User: The target is an agglutinin C-terminal domain-containing protein known from metagenomes, and this sequence may be one domain of it. The starting binder is a nanobody.
Target: MGLIELSAMLQPLGLERAYLWDYNYWFISLIDWGKVLKDVCFGMPKYTVDKFDCENFAMLVSARVSERYHINTCGIAIGQSPMGEHGYNLLVTETNLIYFEPQTGEFISVDDGSYKAHTVLFG
Starting nanobody: QVQLVESGGGLVQAGGSLRLSCAVSGRTASNYNIGWFRQAPGKEREFVAGISSNGGSTYVADSAKGRFTISRDNAKNSVYLQMDSLKPEDTALYYCAALRLIANSPELWSVLPDYWGQGTQVTVSS

This is the structural model for those sequences.
Amino acid sequence: MGLIELSAMLQPLGLERAYLWDYNYWFISLIDWGKVLKDVCFGMPKYTVDKFDCENFAMLVSARVSERYHINTCGIAIGQSPMGEHGYNLLVTETNLIYFEPQTGEFISVDDGSYKAHTVLFG
Amino acid sequence: QVQLVESGGGLVQAGGSLRLSCAVSGRTASNYNIGWFRQAPGKEREFVAGISSNGGSTYVADSAKGRFTISRDNAKNSVYLQMDSLKPEDTALYYCAALRLIANSPELWSVLPDYWGQGTQVTVSS
Repeated sequence: MGLIELSAMLQPLGLERAYLWDYNYWFISLIDWGKVLKDVCFGMPKYTVDKFDCENFAMLVSARVSERYHINTCGIAIGQSPMGEHGYNLLVTETNLIYFEPQTGEFISVDDGSYKAHTVLFG
Repeated sequence: QVQLVESGGGLVQAGGSLRLSCAVSGRTASNYNIGWFRQAPGKEREFVAGISSNGGSTYVADSAKGRFTISRDNAKNSVYLQMDSLKPEDTALYYCAALRLIANSPELWSVLPDYWGQGTQVTVSS
């Protein structure tokens, strides 16, 4: 999908900031996100306060998806979570958006209310 | 690298209760979410309930909501499925599974589990 289509898909989230650095965005199905993220999250380090924390997880997941699959729609998200202000991922499918908590491997509906991003970065 | 052993299955009358246990072992066992699945004869395996690795989130299928409760005791490396108000439709082979990724989306349950236990039979008589 193009930048304009992704921007329209993001609009209902009410983001304060969105950094969309590409013109074209390559999305995959939810099933394929399951397969890709199983691979990417294999062998991830444990959460460690001050050494490998929430933003490190989100950045590493996004980078591995880009490196291994050449997919630019595993975004980095920052915002509200059950753990307070937190870094996680935002995934794009053909029809919807899904949060992904890389520390626990949880897929979370954007409508759930427990996670609410204010800032996203794609590219 | 992760081993799972289910226990606690058996025969129970409709309206009764049963508690299943999943003993989880292995070097990285604490990093895994745990899900309970079931398979009745002639049916596909279906999700029943799941719990995140830190115990902070639980997932329960619509067919089990209000009747089944999942819990986790990390000191014992065990996950429990408390099944109350059992119905004949609950008769199945129950499996626990270890999942690095977990979701409340049925379409993902075919791809997410990494390791499976051998199963424990639950039979609910009318």
Where does the nanobody sit?

Advisor: Mostly on a greasy patch between a target helix (Leu30 to Cys41) and a strand (Gly105 to Phe107), with the target's Lys38 at its edge. The nanobody's long CDR3 does most of the work: Leu101, Leu108, Val111 and Leu112 pack there, and Asp114 forms a salt bridge with Lys38. In CDR2, Ser57 and Tyr59 hydrogen-bond to the target's Glu106. Numbers simply count along each chain. Structures and outcomes here are computed, not measured: each change in binding reflects how a structure prediction model scores that variant's interface.

User: Start with Leu112 in CDR3. What does L112F do?

Advisor: It is predicted to diminish binding, so the start remains the best design so far. Leu112 packs on the target's Gly34 and Phe107; Phe112 keeps only Phe107. Nearby, Leu101 trades Cys41 for Gly34. The larger ring probably fits less well against the helix.

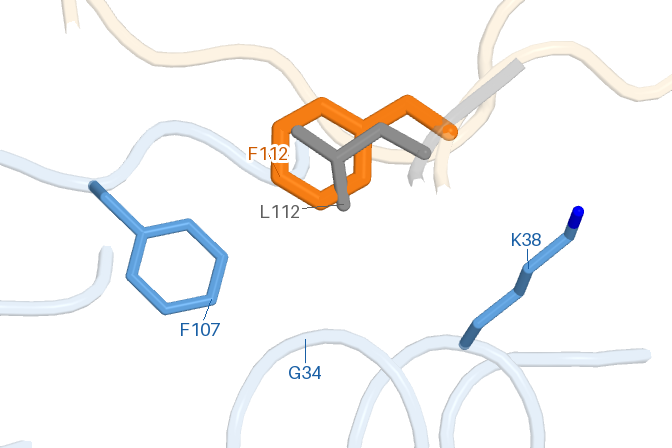
L112F, with the old side chain in gray, the new one in orange and the target's Gly34, Lys38 and Phe107 in blue. Each close-up shows one of several predicted models, with close polar atoms joined by dashes; a bond that most other predictions lack is treated as absent in the text.

User: Next, a double variant: S57I in CDR2 with D114H in CDR3?

Advisor: A large predicted loss, and the start stays in place. Ser57 gives up its hydrogen bond to Glu106, Asp114 its salt bridge with Lys38, and neither new side chain settles into a reliable position. Losing the negative charge beside a lysine likely matters, but the pair can't show how much each swap contributes.

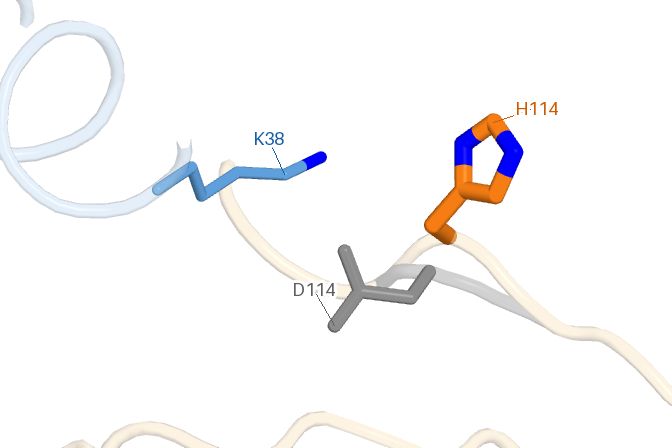
D114H, laid onto the earlier design's pose, near the target's Lys38.

User: And L108M, a swap between two flexible, greasy side chains?

Advisor: Predicted affinity is about level, so the start is kept. Met108 packs on the target's Leu30 and Phe107 just as Leu108 does. Small shifts around it, such as Val111 losing Lys35 while Leu112 gains a backbone hydrogen bond to Lys38, bring no clear net change. Similar size and greasiness probably explain the tie.

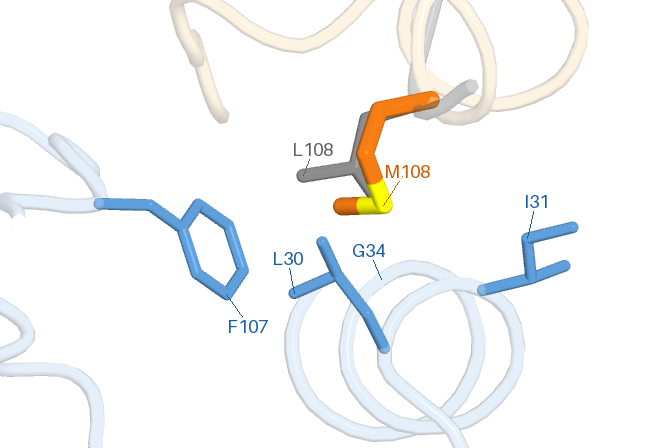
L108M, with the target's Leu30, Ile31, Gly34 and Phe107.

User: What about S105F, which puts a large aromatic ring in the middle of CDR3?

Advisor: This swap is predicted to boost binding, and it becomes the best design so far. Ser105 hardly meets the target, grazing Leu30. Phe105 packs on Leu30, Ile98, Phe107, Ile108 and Ser109. The likely reason is that a greasy ring fills a greasy pocket that a small polar side chain leaves empty.

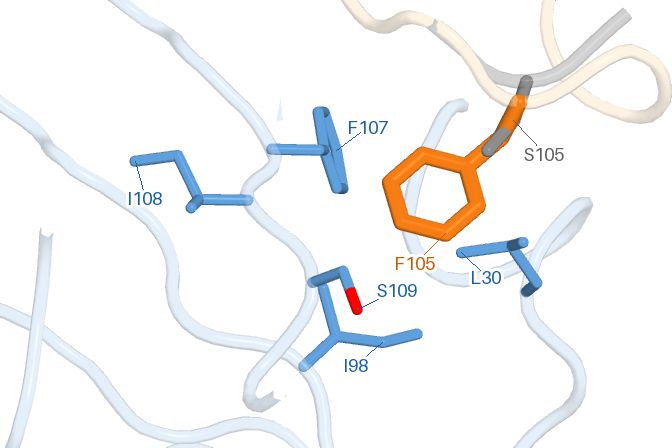
S105F, with the target's Leu30, Ile98, Phe107, Ile108 and Ser109.

User: With Phe105 in place, what happens if I102L and F105H go in together?

Advisor: Predicted affinity decreases, and the design with Phe105 is retained. His105 touches only Leu30 of the five residues Phe105 packs on. Leu102 keeps the backbone pairing with the target's Gly105 and Phe107 but no longer packs on Glu106. Histidine's more polar ring probably suits the pocket poorly, though the two swaps can't be separated here.

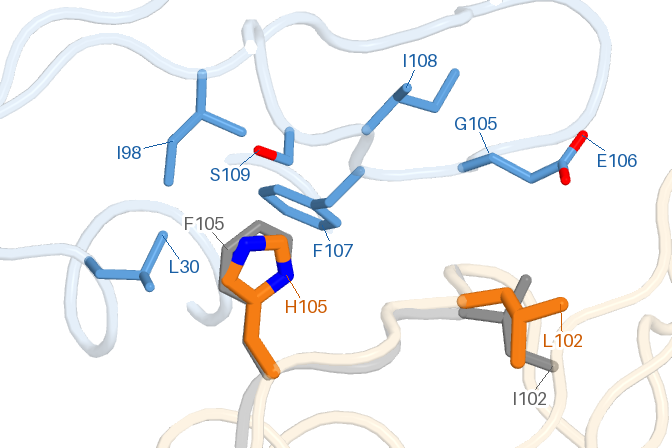
I102L and F105H, with the target's Leu30, Ile98, Gly105, Glu106, Phe107, Ile108 and Ser109.

User: Could an aromatic ring serve at position 114 too? Try D114F.

Advisor: It is expected to hurt binding badly, so Asp114 stays. Asp114 holds Lys38 through a salt bridge; Phe114 has no reliable position. Phenylalanine carries no charge to pair with the lysine, which probably accounts for much of the loss.

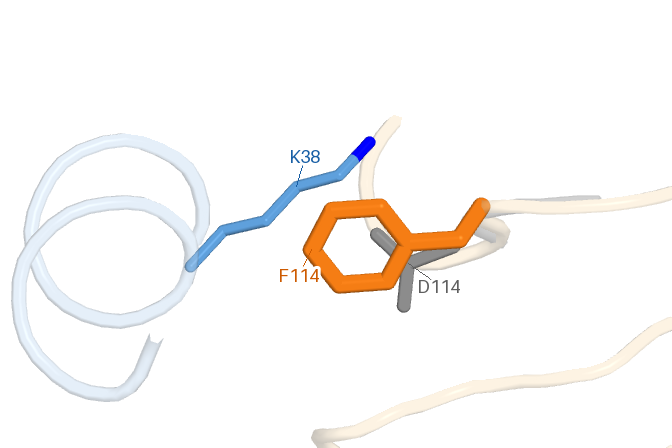
D114F, beside the target's Lys38.

User: Now two CDR3 swaps at once, N104D and P113A?

Advisor: A predicted gain, and the pair is carried forward alongside Phe105. Asn104 has no steady contact, while Asp104 pairs backbone to backbone with the target's Phe107, despite lying near the like-charged Asp112. Ala113 keeps the backbone hydrogen bond to Lys38 that Pro113 makes. Elsewhere, the side chain of Arg100 now hydrogen-bonds to Lys38's backbone and packs on Phe42, and Leu108 reaches Ile31. These added contacts may explain the gain, but it can't be credited to either swap alone.

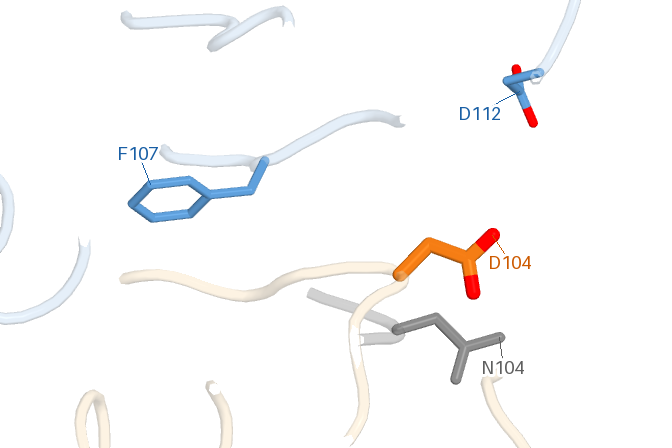
N104D, with the target's Phe107 and Asp112.

User: Back to position 114, with the largest ring: D114W?

Advisor: Predicted affinity is much lower, and the best design so far is unchanged. Like phenylalanine, tryptophan loses the salt bridge with Lys38 and finds no dependable place. Its size doesn't seem to make up for the missing negative charge.

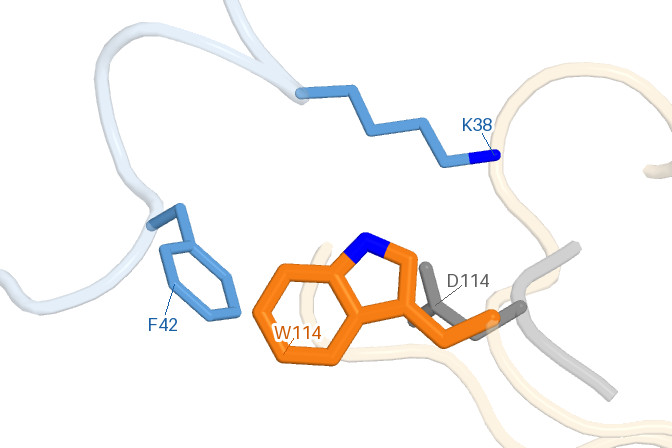
D114W, with the target's Lys38 and Phe42.

User: F105Y adds just a hydroxyl to the ring. Does that matter?

Advisor: Yes, it is predicted to weaken binding, so Phe105 stays. Tyr105 gains a hydrogen bond to the backbone of Ser109 and still packs on Leu30, Ile98, Phe107 and Ser109, but loses Ile108. Arg100's contacts with Lys38 and Phe42 go, as does Asp104's backbone pairing with Phe107. A polar hydroxyl is probably an awkward guest in so greasy a pocket.

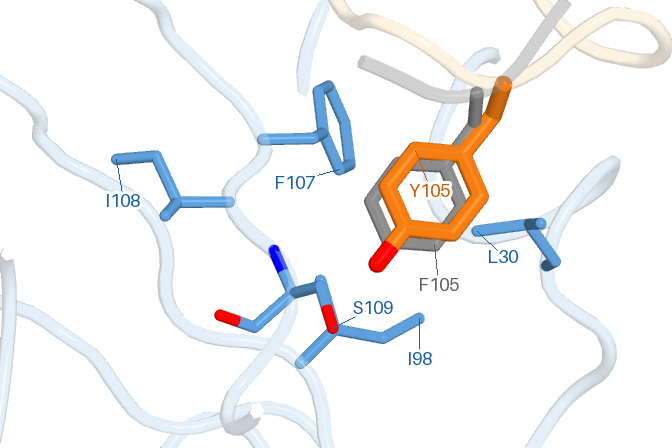
F105Y, with the target's Leu30, Ile98, Phe107, Ile108 and Ser109.

User: How about L101I, the same atoms in a different shape?

Advisor: A large predicted loss, and Leu101 remains. Ile101 still packs on Leu37, Cys41, Phe100, Gly105 and Phe107, dropping only Lys38, while Arg100 loses its hydrogen bond to Lys38's backbone. The branching of isoleucine may fit this spot less well, but the contacts don't fully explain so large a drop.

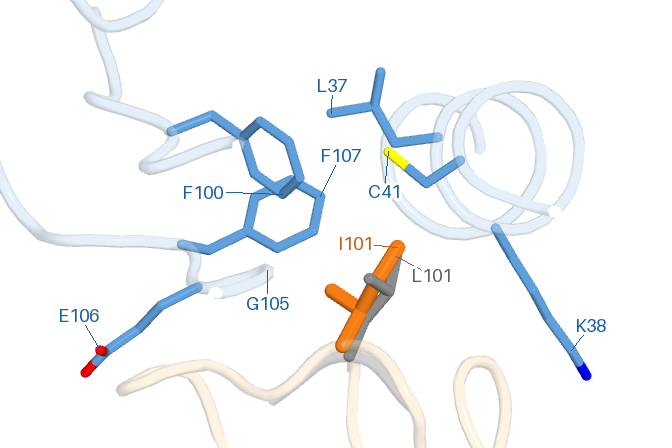
L101I, with the target's Leu37, Lys38, Cys41, Phe100, Gly105, Glu106 and Phe107.

User: And A103S together with F105N?

Advisor: Together they are expected to hurt binding severely, so neither is kept. Ser103 packs on Phe107 as Ala103 does, whereas Asn105 only grazes Leu30. Ser57 regains its hydrogen bond to Glu106, but Arg100's bond to Lys38 and Asp104's pairing with Phe107 disappear. A small polar side chain in the greasy pocket is a likely cause, though the effect of A103S isn't isolated.

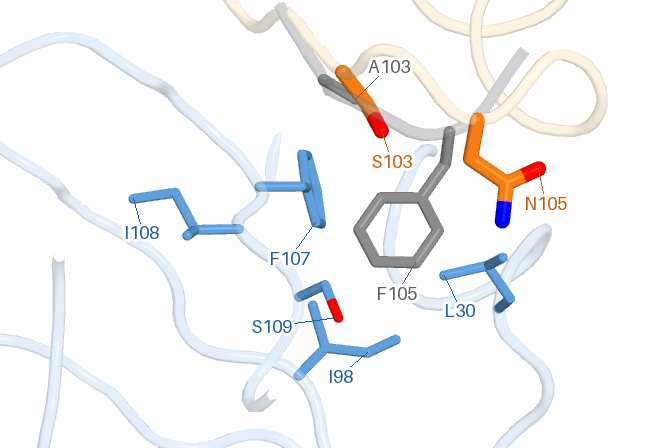
A103S and F105N, with the target's Leu30, Ile98, Phe107, Ile108 and Ser109.

User: What if the small Ala113 becomes a charged residue, A113E?

Advisor: Predicted affinity drops sharply, and Ala113 stays. Glu113 keeps the backbone hydrogen bond to Lys38, and Asn33 and Ser57 gain hydrogen bonds to Thr104's backbone and to Glu106. Against that, Arg100 loses Lys38 and Asp104 loses its pairing with Phe107. The bulkier, charged side chain may disturb the loop, but the contacts alone don't settle it.

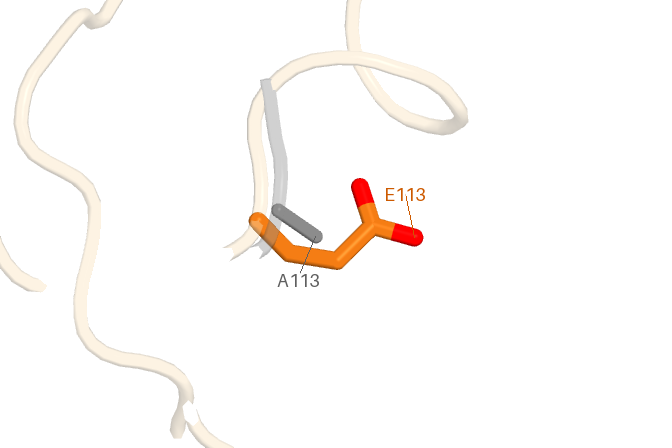
A113E, with no target residue close enough to be drawn.

User: Next, I102V, a slight trim of a greasy side chain?

Advisor: It is predicted to help, and Val102 joins the best design so far. Val102 keeps everything Ile102 has: the backbone pairing with Gly105 and Phe107, and the packing on Glu106. The only new contact is Asp104 packing on Ile108. The slimmer side chain may simply fit better, but the contacts say little about why.

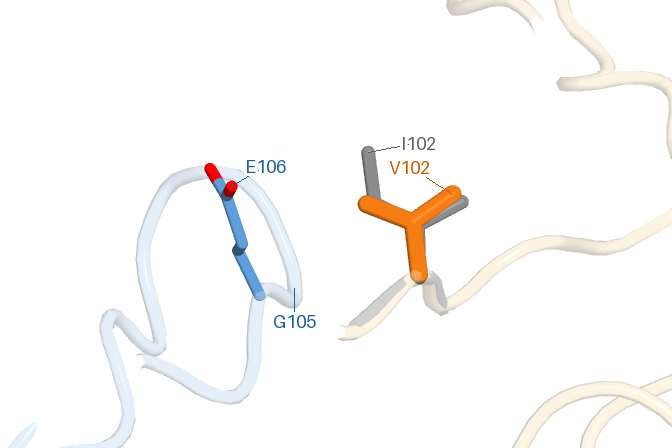
I102V, with the target's Gly105 and Glu106.

User: Can position 105 also take a smaller greasy residue, as in F105V?

Advisor: No, this brings a large predicted loss, and Phe105 holds its place. Val105 only brushes Leu30, leaving Ile98, Phe107, Ile108 and Ser109 without its packing. Leu101 picks up Phe107, while Asp104 loses Ile108. Valine is greasy but probably too small to fill the pocket.

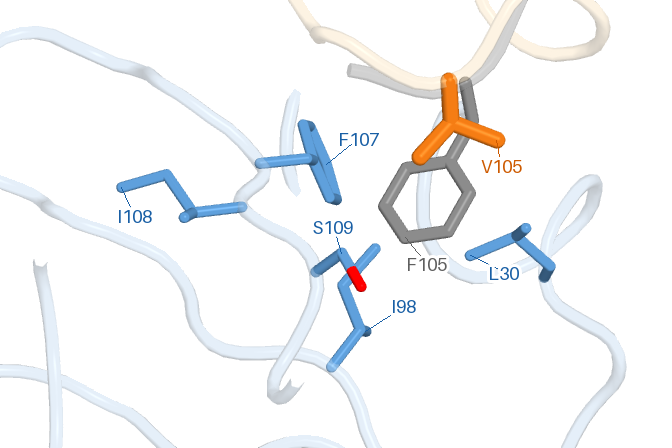
F105V, with the target's Leu30, Ile98, Phe107, Ile108 and Ser109.

User: Does A113E fare differently now that Val102 is present?

Advisor: It doesn't: binding is again predicted to fall steeply, and Ala113 is kept. This time Glu113 has no reliable position, so even the backbone hydrogen bond to Lys38 is lost. A large charged side chain still seems unwelcome here.

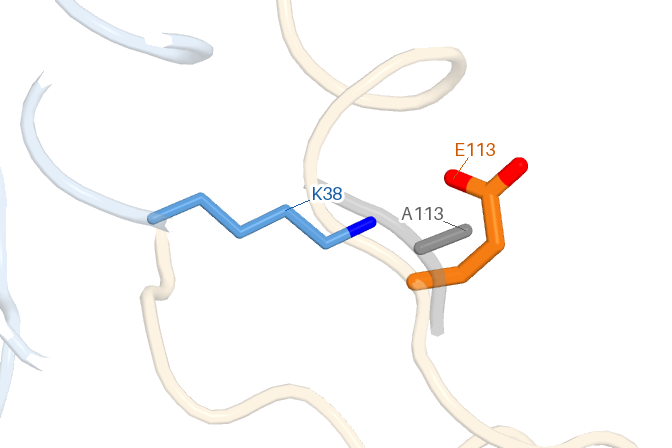
A113E in the design carrying Val102, with the target's Lys38.

User: And D114Y, a ring that can also hydrogen-bond?

Advisor: Predicted affinity is lower, so Asp114 stays. Tyr114 does find a place, packing on Lys38 and hydrogen-bonding to its backbone. But the salt bridge is gone, Arg100 loses its own bond to that backbone, and Leu101 no longer packs on Lys38. The new contacts probably don't replace the lost charge pairing.

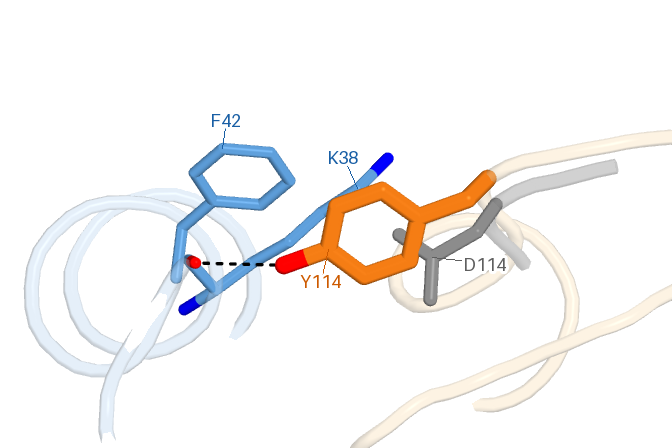
D114Y, with the target's Lys38 and Phe42.

User: So which design comes out best overall?

Advisor: The one carrying I102V, N104D, S105F and P113A, with a large predicted gain over the start.
Final nanobody: QVQLVESGGGLVQAGGSLRLSCAVSGRTASNYNIGWFRQAPGKEREFVAGISSNGGSTYVADSAKGRFTISRDNAKNSVYLQMDSLKPEDTALYYCAALRLVADFPELWSVLADYWGQGTQVTVSS

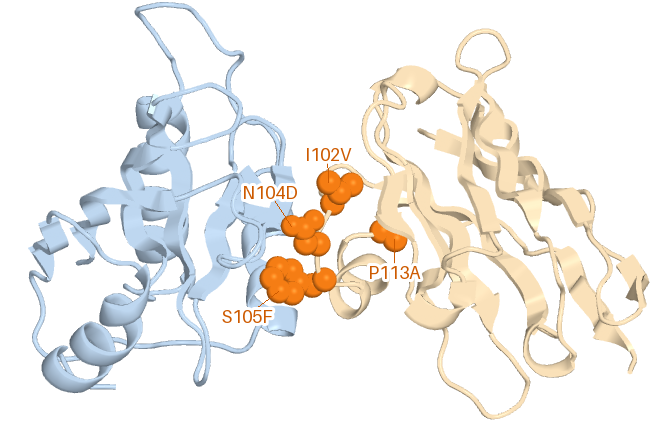
The whole final complex, with the target in pale blue, the nanobody in pale orange and the side chains that differ from the start as orange spheres.

User: What does this target want from a binder, then?

Advisor: The predictions favor a greasy CDR3 with one well-placed negative charge. Position 105 wants phenylalanine, filling the pocket of Leu30, Ile98, Phe107 and Ile108; tyrosine and valine each do worse alone, and histidine and asparagine do worse in pairs. Position 101 favors leucine over isoleucine, and 112 leucine over phenylalanine, while 108 accepts leucine or methionine. At 102, valine is preferred to isoleucine; leucine was only seen beside F105H.

Position 114 wants aspartate, to pair with Lys38. Phenylalanine, tryptophan and tyrosine all lose that salt bridge and are predicted to bind less well; histidine is also disfavored, but only alongside S57I. Position 113 should avoid glutamate, while alanine works well there. Whether alanine beats proline, or aspartate beats asparagine at 104, stays open because those swaps came together. Asp104 also lies close to the target's acidic Glu106 and Asp112, so more negative charge there looks risky.